Designing a nanobody against a DUF971 family protein

The target is a DUF971 family protein from Candidatus Kryptonia: MLCPTKIERVNDKLKFTWNDGYESVLSLKFLRDNCPCAVCSAERDESSLIKLPVSGQYEIKEINLVGNYGIQITWGDGHNTGIYDFEYLRNLKEE

The starting nanobody, numbered sequentially along its chain: QVQLVESGGGLVQPGGSLRLSCAASGSTFNVLESGWYRQAPGKQRELVAHIYSDGSTNYADSVKGRFTISRDNAKNTVYLQMNSLKPEDTAVYYCNERSFKSGYIDEDGDLIEESWGQGTQVTVSS

Predicted structure:
């Protein structure tokens, strides 16, 4: 099963170590901007939308395991509808 | 936080069998993996077996075919069935769990926590 063996928070970033030894670093902003829920995905597709900053939207409040395949992140603004499966997380690349 | 208590260790003759138990108390829904490690006197702690949240398992080569890890979710207990025991299996056996930290995450650090039991002695001697 693909899963993380370590997730370390360093300032505004998460460092993932995977059970195959691969490592990746993703910023909290990038993770939030790439939330996989239907609403966030639809908003990314709407180039004309104006988004105002929300207090706490890039802060992690809680992480919970979902089934055996991913995590739900609860953000500081209360947003928690995205399920980041481990395959999705593994394939995210922050340029 | 999860608390782990091992049991089932003891003295056994070569070729014998023991079943170790690791009872977990606390929340178990955030557990990614559970495992057994062992440490013989003067040696480094080594992995014996893992069981992942999807039920898949992994074993050290030295115990494959002789040891079986399993989980009873109703009892929140992980087992290690040890068969065909050898003197080289003599060690203190520790159970371990990795889980996501519960509660508010507002500081730098690890988001996956490890819990360890206090260990149970297994001695294989004629």
């Amino acid at each position: 099963m693909l899963c993380p063996t370590k997730i370390e928070r360093v300032n505004d970033k998460l460092k993932f170590t995977w059970n195959d030894g691969y490592e990746s670093v993703l910023s909290l902003k990038f993770l939030r901007d790439n939330c996989p829920c239907a609403v966030c995905s639809a908003e990314r597709d709407e180039s004309s939308l104006i988004k105002l900053p929300v207090s706490g939207q890039y802060e992690i409040k809680e992480i919970n395991l979902v089934g055996n395949y991913g995590i739900q992140i609860t953000w500081g603004d209360g947003h928690n509808t995205g399920i980041y499966d481990f395959e999705y997380l593994r394939n995210l690349k922050e340029e | 936080q999860v608390q782990l208590v091992e049991s089932g260790g003891g003295l056994v003759q070569p070729g014998g069998s023991l079943r170790l138990s690791c009872a977990a108390s606390g929340s178990t829904f955030n557990v990614l993996e559970s495992g057994w490690y062992r440490q013989a006197p003067g040696k480094q702690r080594e992995l014996v077996a893992h069981i992942y949240s999807d039920g898949s398992t992994n074993y050290a080569d030295s115990v494959k075919g002789r040891f079986t890890i399993s989980r009873d979710n109703a009892k929140n207990t992980v087992y290690l069935q040890m068969n065909s025991l050898k003197p080289e299996d003599t060690a203190v056996y520790y159970c371990n769990e990795r889980s996501f930290k519960s509660g508010y995450i507002d500081e730098d650090g690890d988001l996956i926590e490890e819990s360890w039991g206090q260990g149970t002695q297994v001695t294989v001697s004629s």

All structures and effects described here are computed predictions for the binding interface, not measurements.

1. What does N30R/I105L/G109F do to the nanobody? In CDR1, N30 hydrogen-bonds to target N64 and L65. In CDR3, I105 lies against target I60 and E62 and makes backbone hydrogen bonds to K61 and R9, while G109 also pairs with R9's backbone. Predicted affinity decreases sharply, so the starting design remains the current lead. No reliable binding pose emerges. Glycine permits backbone angles that phenylalanine resists, so G109F may distort the loop, though the other mutations could contribute.

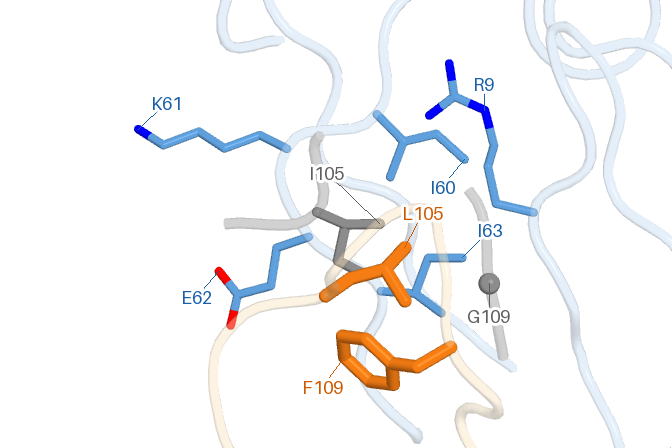
I105L and G109F near target R9 and I60 to I63, with old side chains gray, new ones orange and target residues blue. In every panel, a dashed line is a polar contact in that particular model; the discussion ignores those that don't recur across predictions.

2. How does S56I/Y104E/L111F compare? S56 in CDR2 grazes target M1, Y104 rests on target K61, and L111 holds target I7 through both backbone and side chain. The design ranks worse and is dropped. I56 now packs against M1, E104 stays on K61, and F111 keeps I7 while reaching target L14 and I63. The added contacts do not explain the decline.

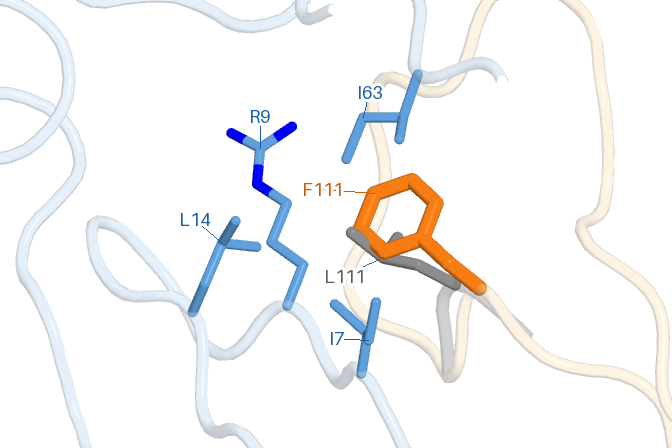
L111F beside target I7, L14 and I63.

3. What happens when E107R/D108A removes two acids from CDR3? E107 only brushes target R9, whereas D108 forms a salt bridge with it, touches V10 and hydrogen-bonds to the backbone of N11. This design comes out far behind in the prediction, without a dependable pose. Alanine cannot make either polar interaction, and the new arginine may be repelled by R9.

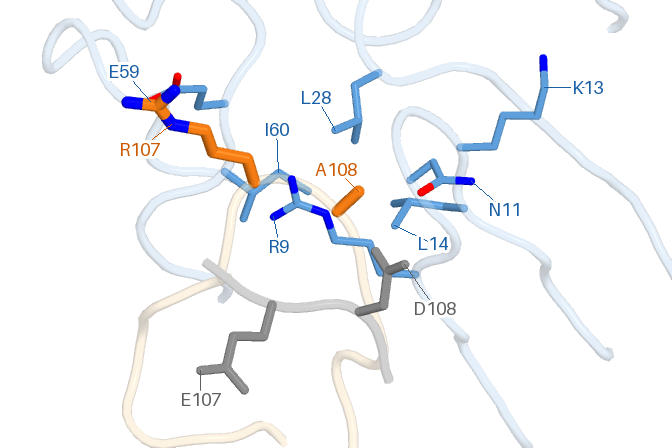
D108A and E107R laid onto the earlier pose, near target R9 and N11.

4. Does V31W/R98M/D110L suit this surface? V31 skims target L65, R98 hydrogen-bonds to the backbone of target T5, and D110 lies on target K6, close to the like-charged E8. Predicted affinity decreases, leaving the current lead in place. The nanobody adopts a different pose, where L110 touches K6 but neither W31 nor M98 finds a steady partner. Losing hold of T5 may matter, although the shift obscures individual effects.

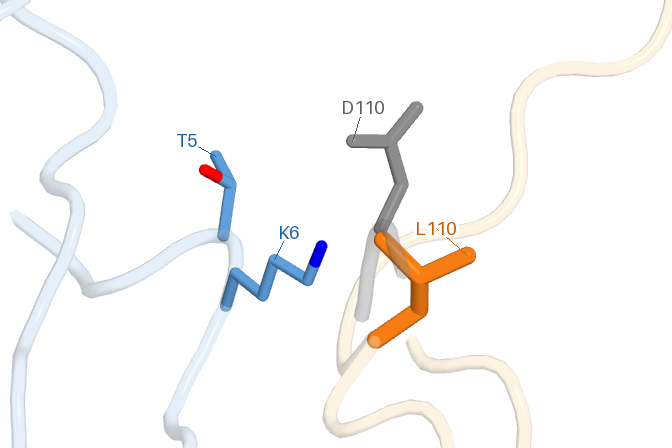
D110L near target T5 and K6, with the old binder laid onto the new pose.

5. What about E33M/I105V? E33 in CDR1 has no stable contact, while I105 sits against target I60 and E62 and pairs with K61's backbone. The design ranks better and becomes the current lead. M33 reaches target C3 and T5, and V105 keeps the K61 bond while packing on R9, I60 and I63. Methionine plausibly suits this uncharged patch better than glutamate. Valine, unlike the leucine tried earlier, also retains the branching near the backbone that favors an extended chain.

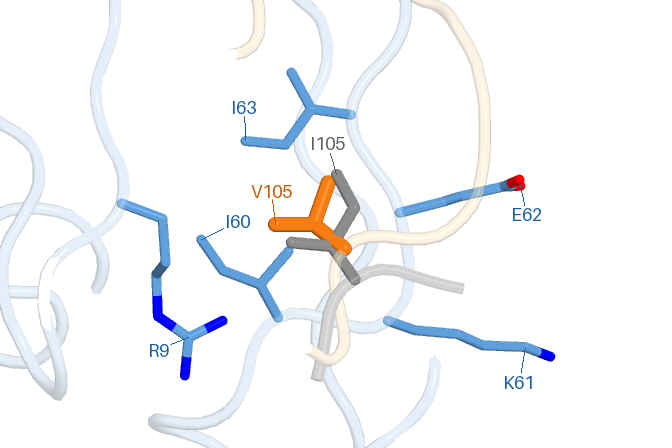
I105V among target R9 and I60 to I63.

6. Where does Y52L/S56M/D108I take the design? Y52 in CDR2 covers target M1 and C3 and hydrogen-bonds to N19, and S56 lies just within reach of M1. D108 contacts target R9, V10 and the backbone of N11. Predicted affinity decreases steeply, and the mutations are discarded. The complex has no trustworthy pose. A likely reason is that leucine and isoleucine side chains cannot replace the hydrogen bonds to N19 and N11.

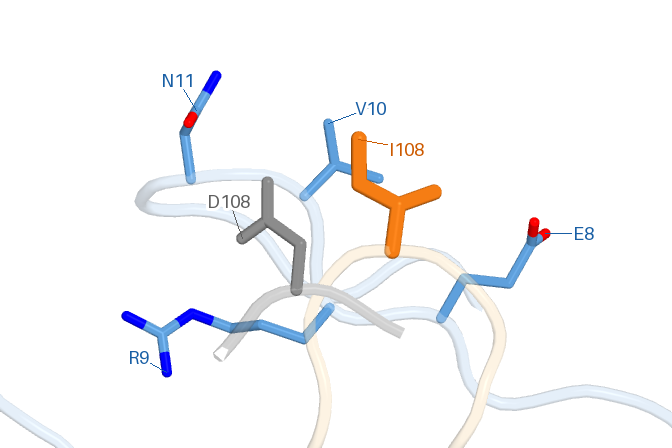
D108I laid onto the earlier pose, beside target E8 to N11.

7. How does S53A/R98Y/E107G fare? S53 lightly touches target M1 and N68, R98 lies on target T5 and bonds to its backbone, and E107 grazes target R9. The design comes out ahead in the prediction, so all three mutations carry forward. A53 settles against N68, Y98 packs on T5 without the hydrogen bond, and G107 remains marginal. Binder L32 gains target P4, while Y104's contact and V105's backbone bond with target K61 are lost, as is D110's packing on target E8. Tyrosine's ring may hold T5 where the earlier methionine did not, and glycine may ease the CDR3 turn.

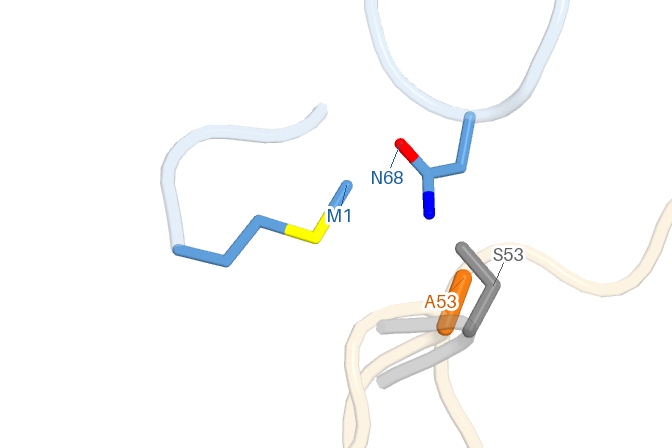
S53A beside target M1 and N68.

8. What follows from N30S/V31Y/F100L? N30 now rests on target L65, V31 has no regular partner, and F100 spans target I63, N64, L65 and I71. Predicted affinity increases, making this the current lead. S30 keeps L65, Y31 brushes it, and L100 retains all but I71. Binder Y104 and V105 regain their hold on target K61, although L32 leaves target P4, A53 leaves N68 and D110 loses a hydrogen bond to I7. The smaller leucine may let CDR3 seat more comfortably while still covering the hydrophobic patch.

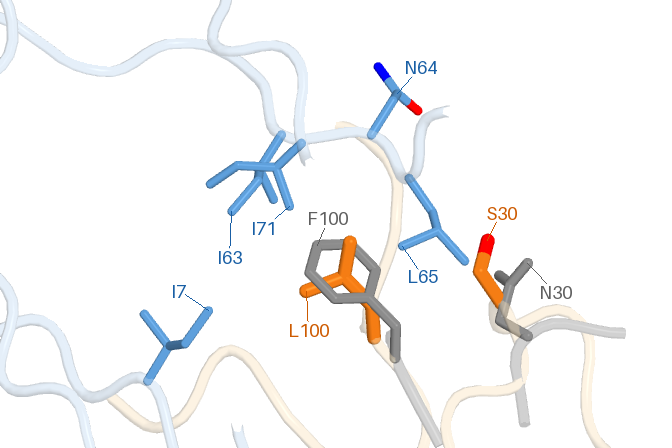
F100L and N30S near target I63, N64, L65 and I71.

9. Does N58D/Y104P/D106E make a difference? Of these binder residues, only Y104 has a steady contact, with target K61. The design ranks better and takes over as the current lead. D58 and E106 still have no lasting partners, and P104 only skims target K61 and E62. Contacts do not account for the gain, but proline might stiffen CDR3 in a useful shape.

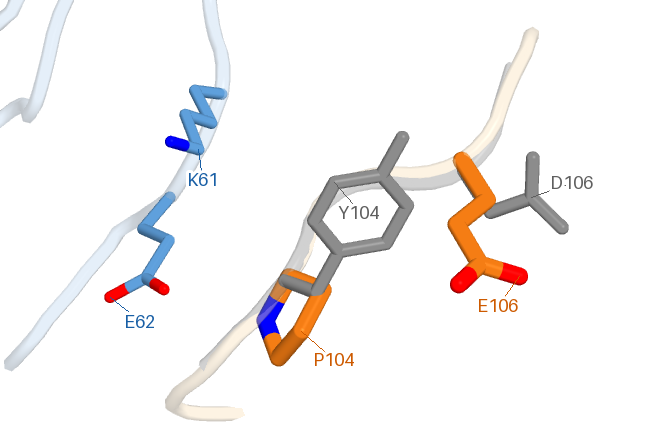
Y104P and D106E near target K61 and E62.

10. What is the effect of S102T/I112S? In CDR3, S102 lightly touches target I63 to L65, while I112 stretches across target P4, T5, K6 and I7. The design falls far behind in the prediction and is set aside. T102 packs on N64, and S112 hydrogen-bonds to I7's backbone but packs only on K6. Binder L32 also loses target C3. One new hydrogen bond probably cannot repay the loss of isoleucine's broad nonpolar surface.

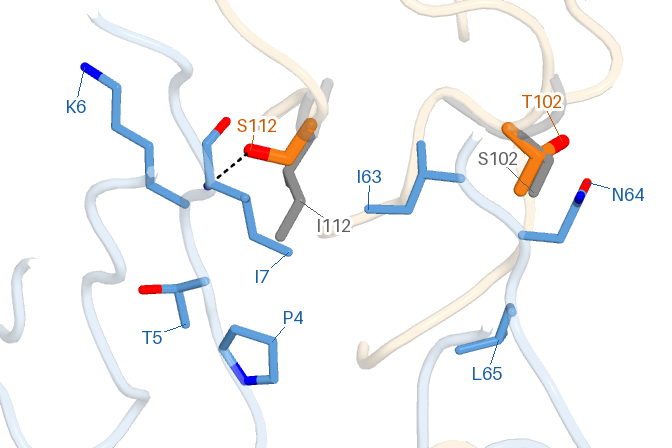
I112S and S102T with target P4 to I7 and I63 to L65.

11. How does the interface respond to Y52S/L100V/G103I? Y52 contacts target M1, C3 and N19, L100 covers target I63 to L65, and G103 pairs with I63's backbone. Predicted affinity decreases greatly, so the current lead stays. With no convincing pose, several causes remain possible: serine removes the ring, valine may be too short where leucine and phenylalanine both reach, and isoleucine may crowd the backbone pairing.

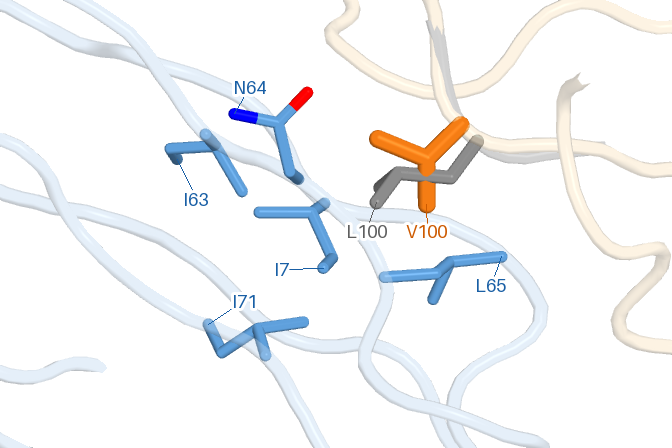
L100V beside target I63, L65 and I71.

12. What comes of Y98K/L111G? Y98 lies against target T5, and L111 both packs on target I7 and pairs with its backbone. The design ranks far worse and is not kept. Its placement on the target is uncertain. Glycine removes the side chain covering I7 and may loosen the pairing, while lysine lacks the flat end group that tyrosine and arginine can lay against T5.

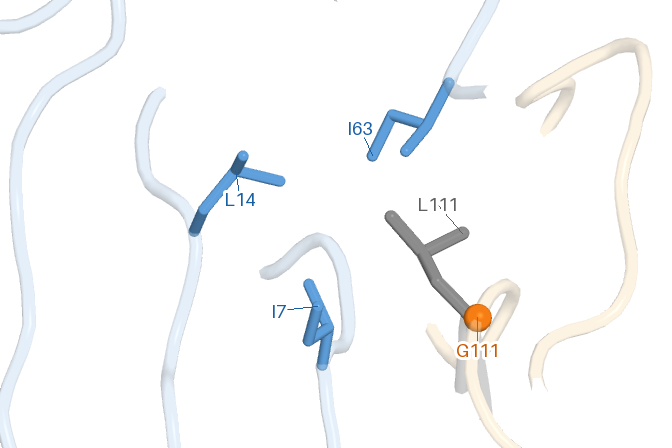
L111G near target I7, L14 and I63.

13. And Y52D/P104L? Y52 bridges target M1, C3 and N19, whereas P104 makes only glancing contact with target K61 and E62. Predicted affinity decreases by a wide margin, and the current lead is unchanged. D52 keeps just a hydrogen bond to M1's backbone, and binder L32 slips off C3. L104 packs on K61 and E62, apparently too little to offset the missing ring or proline's rigidity.

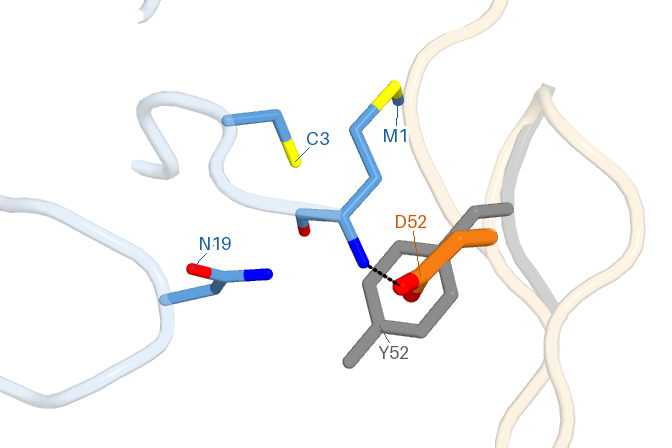
Y52D with target M1, C3 and N19.

14. How does CDR3 take S102R/L111P? S102 skims target I63 to L65, and L111 is backbone-paired with target I7. The design comes out well behind in the prediction and is abandoned. R102 finds no stable partner, and P111 touches I7 without the backbone bond, consistent with proline's lack of an amide hydrogen. Binder D110 gains target K6 and I7, but G103 loses its bond to target I63, D108 its salt bridge to R9, and L32 its contact with C3. The disturbance seems to spread along the loop.

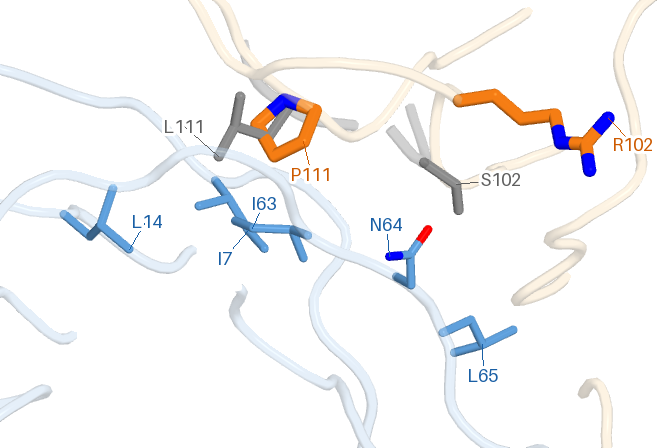
L111P and S102R near target I7 and I63 to L65.

15. What does Y52R/D110F bring? Y52 sits on target M1 and C3 and bonds to N19, while D110 lies near the similarly negative target E8. The design ranks much worse, so neither mutation is retained. No credible pose is found. Any relief of charge repulsion is apparently outweighed, perhaps because flexible, charged arginine fits the M1 and C3 patch poorly.

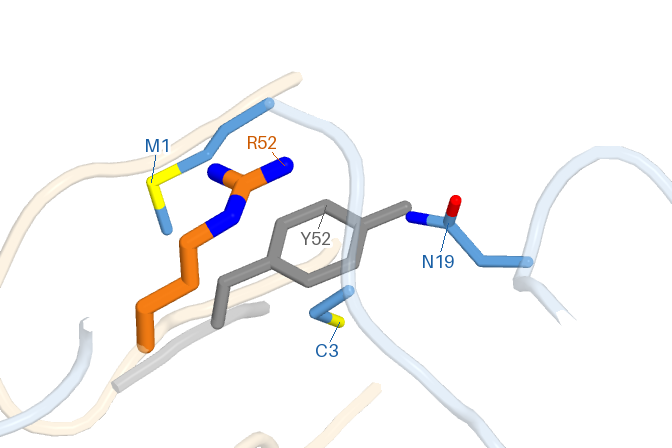
Y52R beside target M1, C3 and N19.

16. Where does D54F/K101M/G107Q land? D54 packs on target M1, while K101 and G107 just graze target I63 and R9, respectively. Predicted affinity decreases markedly, and the current lead stands. F54 touches M1 and target N68, and M101 and Q107 remain peripheral. Binder A53 gains a backbone bond to N68 and L111 reaches I63, but Y52 loses M1. The new ring may displace Y52, or the loop may miss glycine's flexibility.

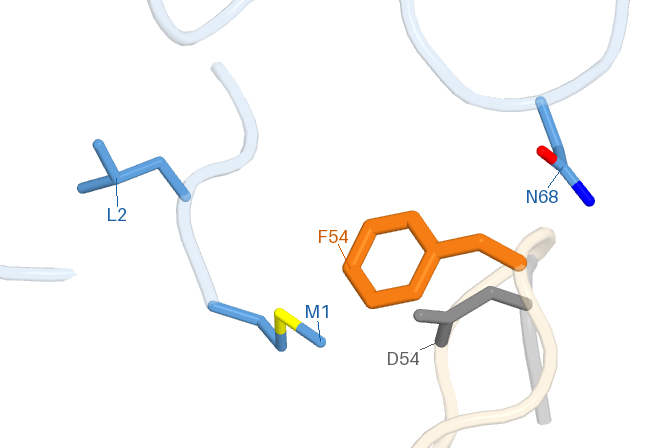
D54F near target M1, L2 and N68.

The best design overall is design 9, which combines the mutations of designs 5, 7, 8 and 9. It ranks far better than the start and has a confidently predicted interface: QVQLVESGGGLVQPGGSLRLSCAASGSTFSYLMSGWYRQAPGKQRELVAHIYADGSTDYADSVKGRFTISRDNAKNTVYLQMNSLKPEDTAVYYCNEYSLKSGPVEGDGDLIEESWGQGTQVTVSS

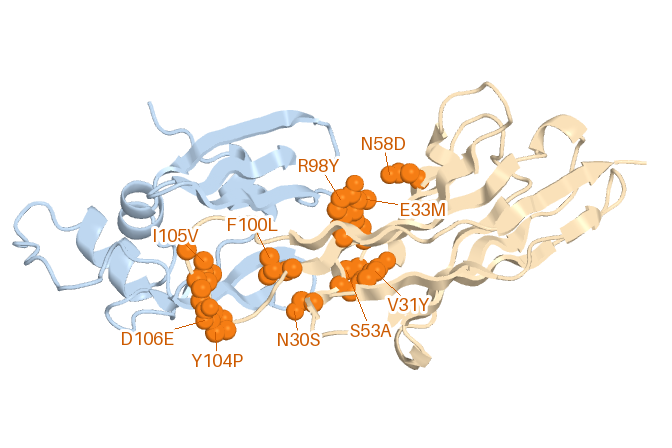
The whole final complex, with the target pale blue, the binder pale orange and side chains that differ from the start as orange spheres.

What does this target want from a binder? Mutations always came in groups, so single-position preferences are inferences. The predictions favor a CDR3 that pairs its backbone with two target strands: binder G103 and V105 with target I63 and K61, and binder G109 and L111 with target R9 and I7. They favor medium-sized hydrophobic side chains alongside, with leucine at 100 over target I63 to L65, valine at 105, leucine at 111 and isoleucine at 112 across target P4 to I7. Aspartate at 108 supplies the polar anchor to target R9 and N11.

Around the target's N-terminus, the favored binder residues are tyrosine at 52 for M1, C3 and N19, methionine at 33 for C3, and tyrosine at 98 for T5. Binder L32 links target C3 with L65 and F86. The predictions argue against replacing Y52 or D108, putting bulk at G103 or G109, placing glycine or proline at 111, or shrinking I112. Extra contacts alone are a poor guide, since several designs gain them and still rank worse.